# Mutations in a nanobody directed at a DUF4351 domain-containing protein

The target was a DUF4351 domain-containing protein from Cyanophyceae.

Target sequence: MREDIMKESVIYQDIKSQGKAEGKAEGKQEGEANLIKILLNSRFGQIEPDLTEIINQLSVEQLESLGTLLLNFESESDLRDWLTQQD

Starting nanobody, numbered sequentially along the chain: EVQLVESGGGLVQTGDSLRLSCAASGSLSNFVAMAWFRQAPGKQRELVARVWSSSKTEYADFAKVRFTISRDTAKQTVYLQMSSLRPEDTAVYYCAVWLPLRRYWGQGTQVTVSS

Backbone model:
């Protein structure tokens, strides 16, 4: 009936809107993680694989915090020290 | 949440060996490091040994020769093998685990080394 069609249309629009929002959030995190890895590789050379996996899983907030500090890092060891800090 | 349970502490004599274990519950998929610390009465808690997610290890100077940190990835367990124990090693030994920017502590296990 018309009500069933309208409900399905509303549900479809909600799913599409959620999928678009999730895609934007994932794209931002991926982009920031990739940029951080590029900058770290430029400064220190290829970083250890465990660190690349950790960076890939950091939140946007954590990546942006790292981004403000990485220019002060002198070595990969400083990144490991930063990761063990408490907030 | 991560919970850490230490075991293996006790009373031993100078020269003895002891193995501490720390079992983690919860997810450690993104762990940064696991470590042992110790705290003697009236002193600050100090690092004994650490193992990074890369598997590289580091030790305090007093531990470099006599202690070995290792882990069992399948069991989410970190170990501290202590050899040639001395009375100055008497302390509560704590397990620690880091996830990015987050640290978890165990309750500690007492090690007492008598003369």
């Amino acid at each position: 009936m018309r009500e069933d069609i309208m409900k399905e249309s509303v549900i479809y629009q909600d799913i599409k809107s959620q999928g678009k929002a999730e895609g934007k959030a994932e794209g931002k995190q991926e982009g920031e993680a990739n940029l951080i890895k590029i900058l770290l590789n430029s400064r220190f050379g290829q970083i250890e694989p465990d660190l690349t996996e950790i960076i890939n899983q950091l939140s946007v907030e954590q990546l942006e915090s790292l981004g403000t500090l990485l220019l002060n890092f002198e070595s990969e060891s400083d990144l490991r020290d930063w990761l063990t800090q408490q907030d | 949440e991560v919970q850490l349970v230490e075991s293996g502490g006790g009373l031993v004599q100078t020269g003895d060996s002891l193995r501490l274990s720390c079992a983690a519950s919860g997810s450690l998929s993104n762990f940064v490091a696991m470590a042992w610390f110790r705290q003697a009465p009236g002193k600050q808690r100090e690092l004994v040994a650490r193992v990074w997610s890369s598997s590289k290890t580091e030790y305090a100077d007093f531990a470099k020769v006599r202690f070995t940190i290792s882990r069992d990835t399948a069991k989410q367990t970190v170990y501290l093998q202590m050899s040639s124990l001395r009375p100055e090693d008497t302390a509560v030994y704590y397990c620690a685990v880091w996830l990015p920017l987050r640290r978890y502590w165990g309750q500690g296990t007492q090690v007492t080394v008598s003369s």

All structures and binding outcomes described here were predicted, and none was measured.

## N30H and A33V

The design carrying N30H and A33V in CDR1 scored far below the starting nanobody, the first baseline. N30 had lain against target I54 and Q57 and hydrogen-bonded to the latter, whereas A33 made no consistent contact. No reliable pose emerged, and neither mutation could be blamed individually.

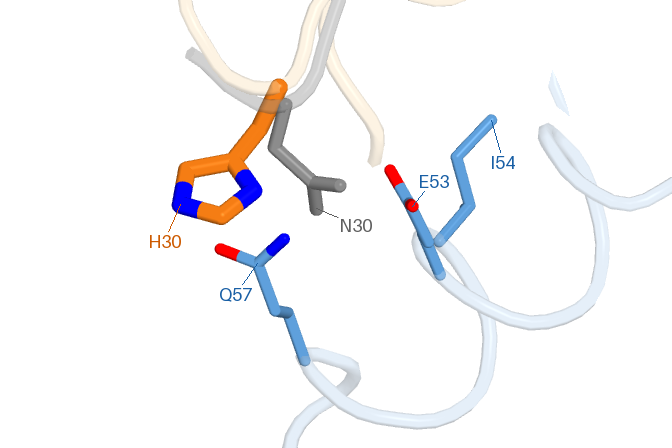
N30H overlaid on the earlier pose near target E53, I54 and Q57, with the old side chain gray, the new one orange and target residues blue. Only one of the repeated predictions is pictured each time, with dashes for its possible hydrogen bonds; a bond that most other predictions lack is treated as absent in the text.

## S53G and S54N

With S53G and S54N in CDR2, the modelled interface improved. Glycine gave up the hydrogen bond from S53 to target D50 and only grazed D50 and R80. N54 kept the backbone hydrogen bond to D50, rested against target E48 and R80, and hydrogen-bonded to E48. The longer amide plausibly suited this charged patch, although its contribution could not be separated from the glycine's. The pair became the baseline.

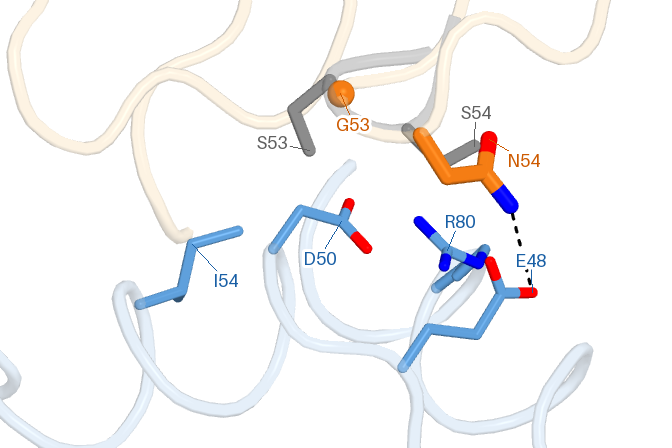
S53G and S54N with target E48, D50, I54 and R80.

## R103W

R103W in CDR3 was strongly disfavored by the calculation. The arginine had leaned on target Q86, in the C-terminal loop, and with tryptophan the complex could not be placed with confidence. A bulky ring may have been a poor partner for this polar neighbor.

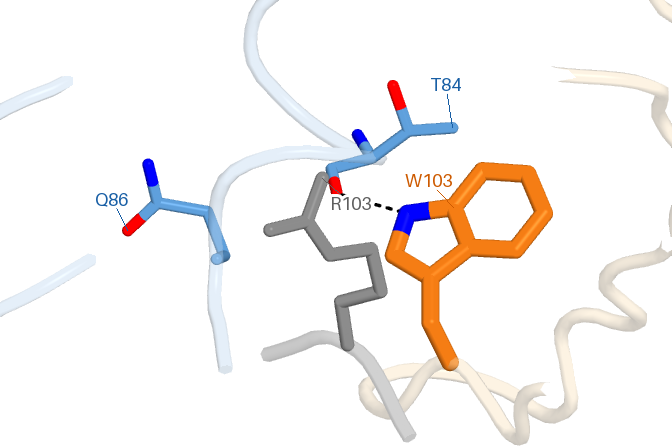
R103W with target T84 and Q86.

## N54A

Predicted affinity decreased sharply with N54A in CDR2, and no dependable pose remained. Alanine could still offer a backbone to target D50, but lacked the amide and reach with which asparagine had engaged E48 and R80. This suggested that the side chain mattered, at least next to G53.

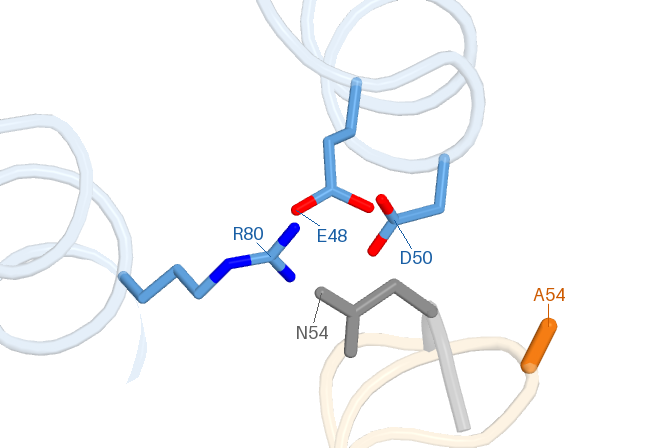
N54A overlaid on the earlier pose near target E48, D50 and R80.

## F31K

The CDR1 mutation F31K underperformed in silico by a wide margin. F31 had only brushed target I54, so its contacts did not explain why the lysine design lacked a credible pose. The ring may have supported the shape of the loop.

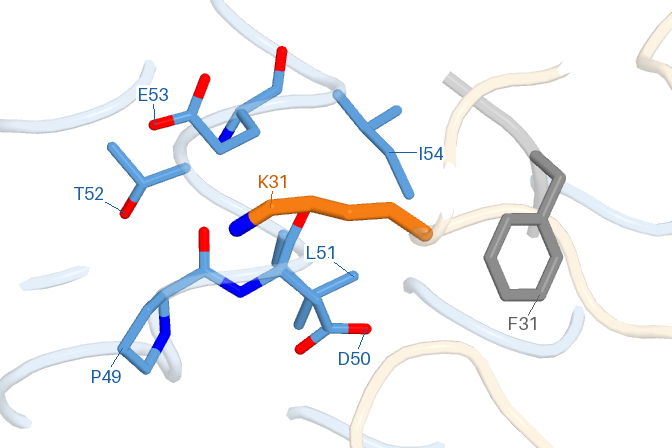
F31K overlaid on the earlier pose near target residues P49 to I54.

## G53K

G53K in CDR2 scored below the baseline. Where glycine had made little contact, lysine lay along target D50 and I54 and formed a salt bridge with E53. Elsewhere, binder V32 reached target I54, and binder R102 paired with target D87. However, binder N54 settled against D50 and lost E48 and R80, a loss that apparently outweighed the new salt bridges.

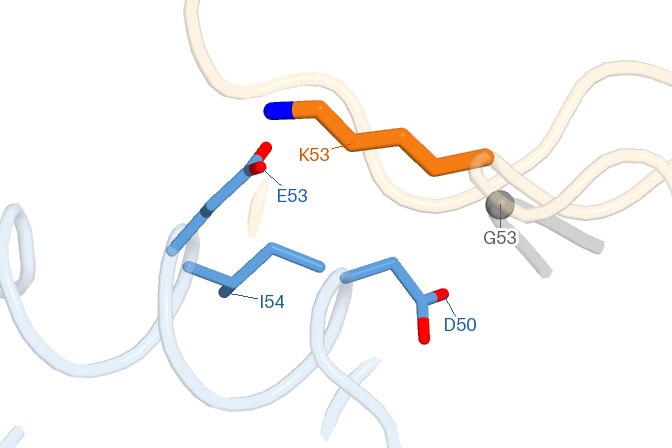
G53K with target D50, E53 and I54.

## R103K

The modelled interface deteriorated markedly with R103K in CDR3. Lysine preserved both the positive charge and the contact with target Q86, so the contacts left the result unexplained. Charge alone seemed unable to replace arginine.

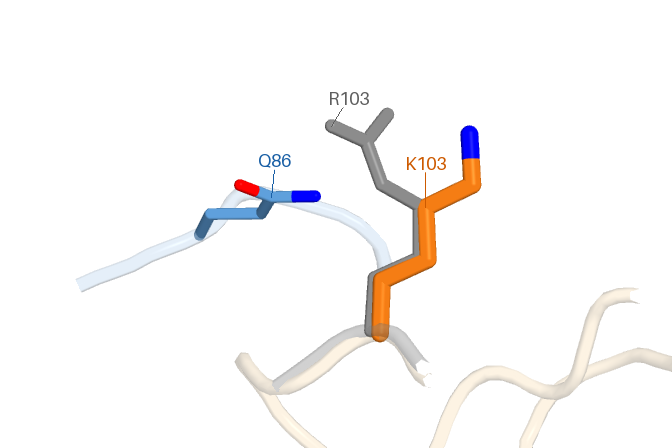
R103K with target Q86.

## W98T

W98T in CDR3 scored far below the baseline. Tryptophan had rested on target T84 and hydrogen-bonded to its backbone, and threonine retained only the packing. Binder R103 took up a bond to that backbone, while binder N30 lost target I54. The small side chain probably could not replace the indole's broad surface at this helix end.

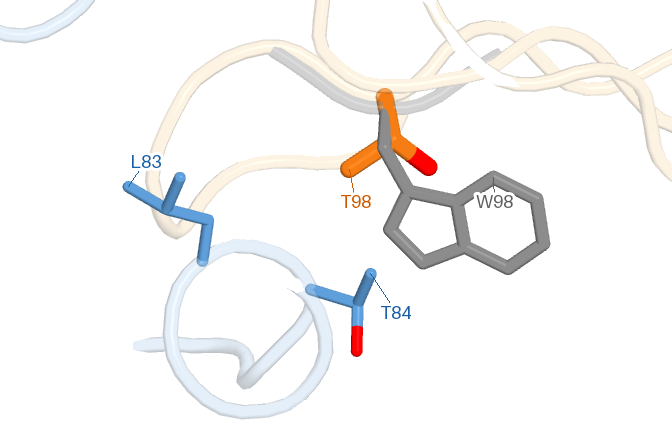
W98T with target L83 and T84.

## L101F

L101F in CDR3 outperformed the baseline in silico. Like leucine, phenylalanine packed against target W82 and L83 and kept a main-chain hydrogen bond with L83, but it exchanged contact with Q85 for Q62. The ring likely filled this largely hydrophobic site more fully. The mutation joined S53G and S54N in the baseline.

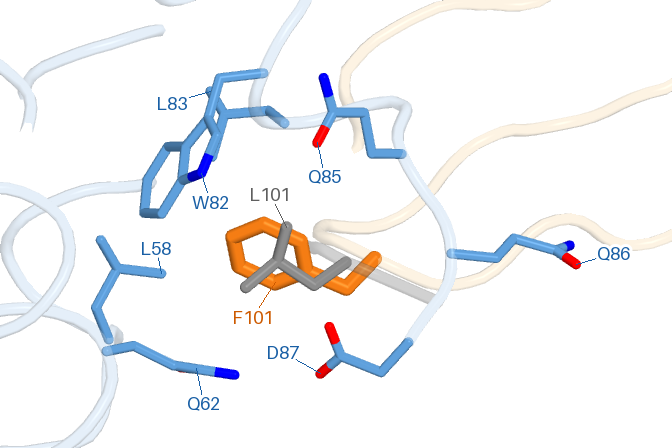
L101F with target L58, Q62, W82, L83 and Q85 to D87.

## F101D

With F101D, predicted affinity decreased steeply. The phenylalanine's fit against target Q62, W82 and L83 gave way to an uncertain pose. A short carboxylate would offer little nonpolar surface and be costly to bury beside tryptophan and leucine.

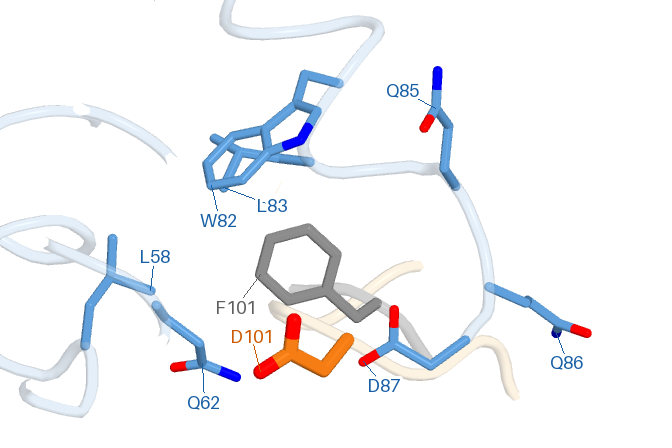
F101D overlaid on the earlier pose near target L58, Q62, W82 and L83.

## S29T and V32I

Together, S29T and V32I in CDR1 were disfavored by the calculation. T29 lost the serine's hydrogen bond to target Q57. I32 kept the valine's contact with target L83 and added I54 and T84, while binder P100 lost target L58. Broader contact at position 32 thus brought no net benefit in this pair.

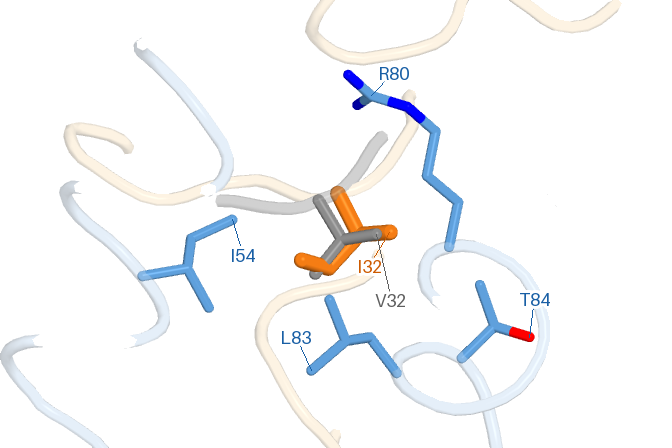
V32I with target I54, R80, L83 and T84.

## G53A and R103K

Combining G53A in CDR2 with R103K in CDR3 made the modelled interface deteriorate severely. Alanine sat more closely on target D50 than glycine had, and lysine, like arginine in this baseline, scarcely reached Q86. Binder P100 traded target L58 for I54. Because R103K had already been costly alone, the alanine's effect remained unknown.

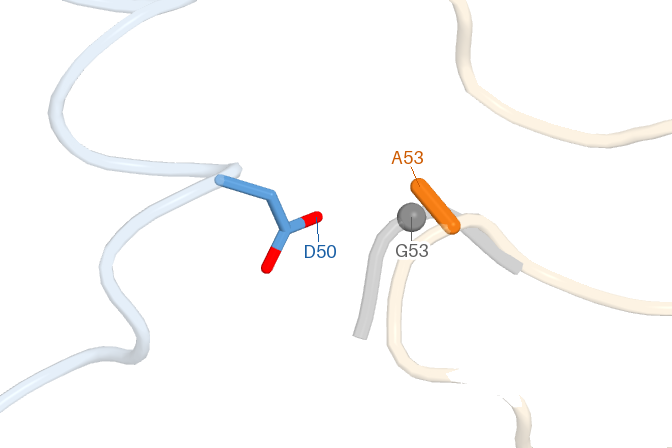
G53A with target D50.

## F101W

F101W in CDR3 underperformed badly in silico. Tryptophan retained target Q62, W82 and the main-chain bond to L83, spread to S65, Q85 and D87, and added a main-chain bond to D87. Binder R103 also moved closer to target Q86. Yet the packing against L83, shared by leucine and phenylalanine, disappeared, suggesting that the indole was too large to seat in the same way.

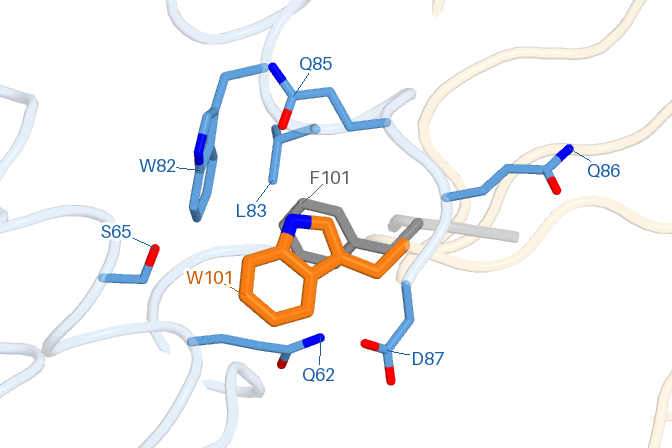
F101W with target Q62, S65, W82, L83 and Q85 to D87.

## S29T

Alone, S29T in CDR1 scored about level with the baseline and was not retained. The hydrogen bond to target Q57 was lost, as was the contact of binder P100 with target L58, so neither appeared essential. This pointed to V32I, perhaps through crowding, as the likelier liability in the earlier pair.

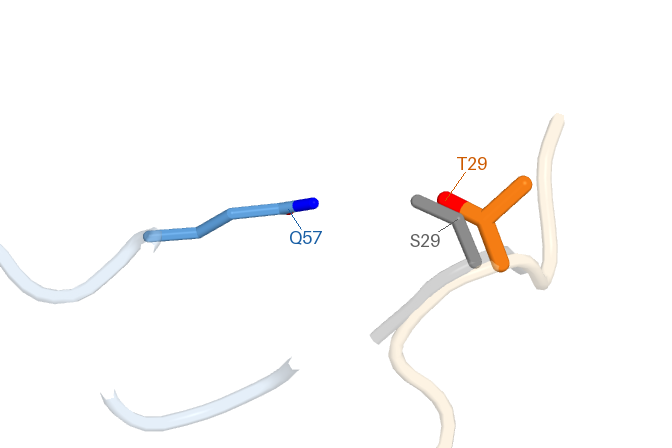
S29T with target Q57.

## S29Y and R103Q

Predicted affinity was essentially unchanged by S29Y in CDR1 with R103Q in CDR3, and the baseline stood. Tyrosine gave up the serine's bond to target Q57 and found no stable partner. Glutamine hydrogen-bonded to target Q86, which arginine had only skimmed. Position 103 therefore seemed not to require a charge, although the mutations might have offset each other.

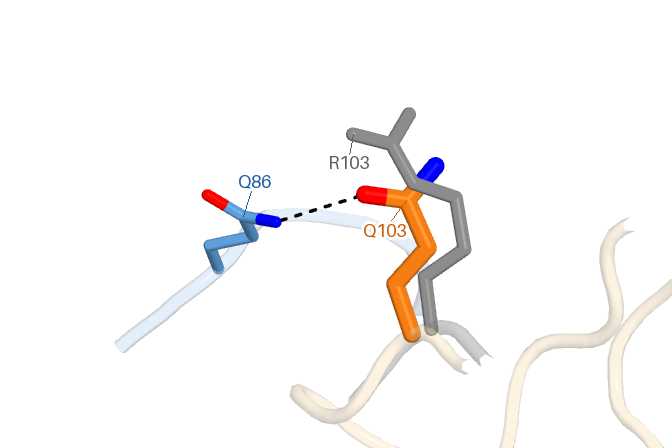
R103Q with target Q86.

## F31H and P100V

The calculation heavily disfavored F31H in CDR1 with P100V in CDR3, and yielded no trustworthy pose. F31 had been at the fringe of target I54, while P100 had nestled against L58 and L83. Losing either the nonpolar ring or the proline's rigidity could have unsettled a loop, but the effects were not separated.

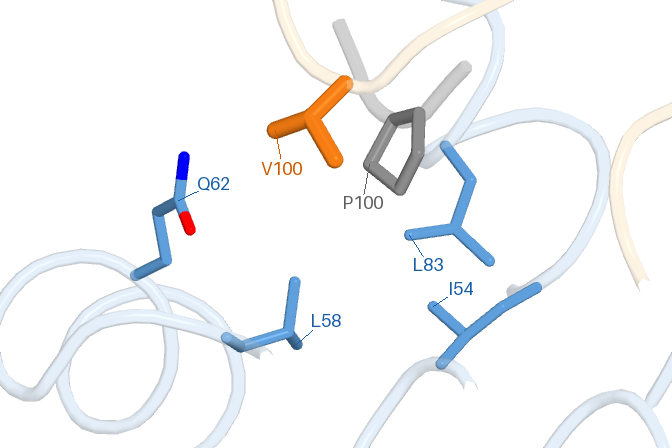
P100V overlaid on the earlier pose near target I54, L58, Q62 and L83.

## The final design and the target's preferences

The best design carried S53G, S54N and L101F. It scored far above the starting nanobody and had a confidently predicted interface.

Final sequence: EVQLVESGGGLVQTGDSLRLSCAASGSLSNFVAMAWFRQAPGKQRELVARVWGNSKTEYADFAKVRFTISRDTAKQTVYLQMSSLRPEDTAVYYCAVWLPFRRYWGQGTQVTVSS

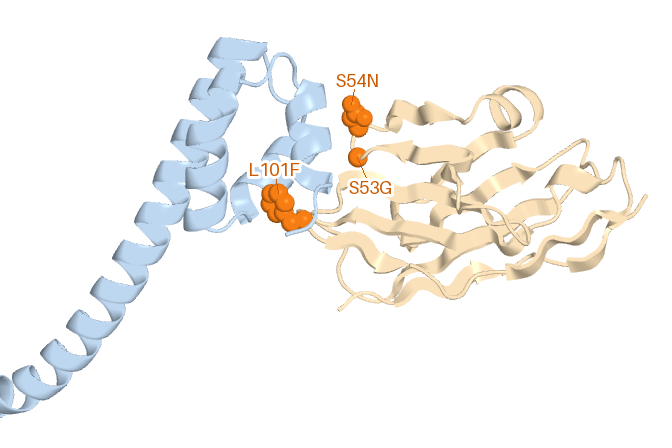
The final complex, with the target pale blue, the binder pale orange and side chains that differ from the start as orange spheres.

The predictions favored a closely fitted nonpolar surface around target L83, supplied by binder V32, P100 and F101. Position 101 did best with phenylalanine, which also met target Q62 and W82 and bonded to the L83 backbone. Tryptophan was preferred to threonine at binder position 98, against target T84, while binder W52, which was never varied, covered target R80 and T84.

At the charged patch of target E48, D50 and R80, the calculation favored the amide of binder N54 with glycine beside it. Binder N30 lay against target I54 and Q57, and position 29 appeared tolerant. Near target Q86, binder position 103 suited arginine, or glutamine in the one pairing tried.

The predictions argued against aspartate or tryptophan at binder position 101, lysine at 31, 53 or 103, tryptophan at 103, small side chains at 54 or 98, and probably isoleucine at 32. Added contacts were not enough when they came at the expense of those with target E48, R80 or L83.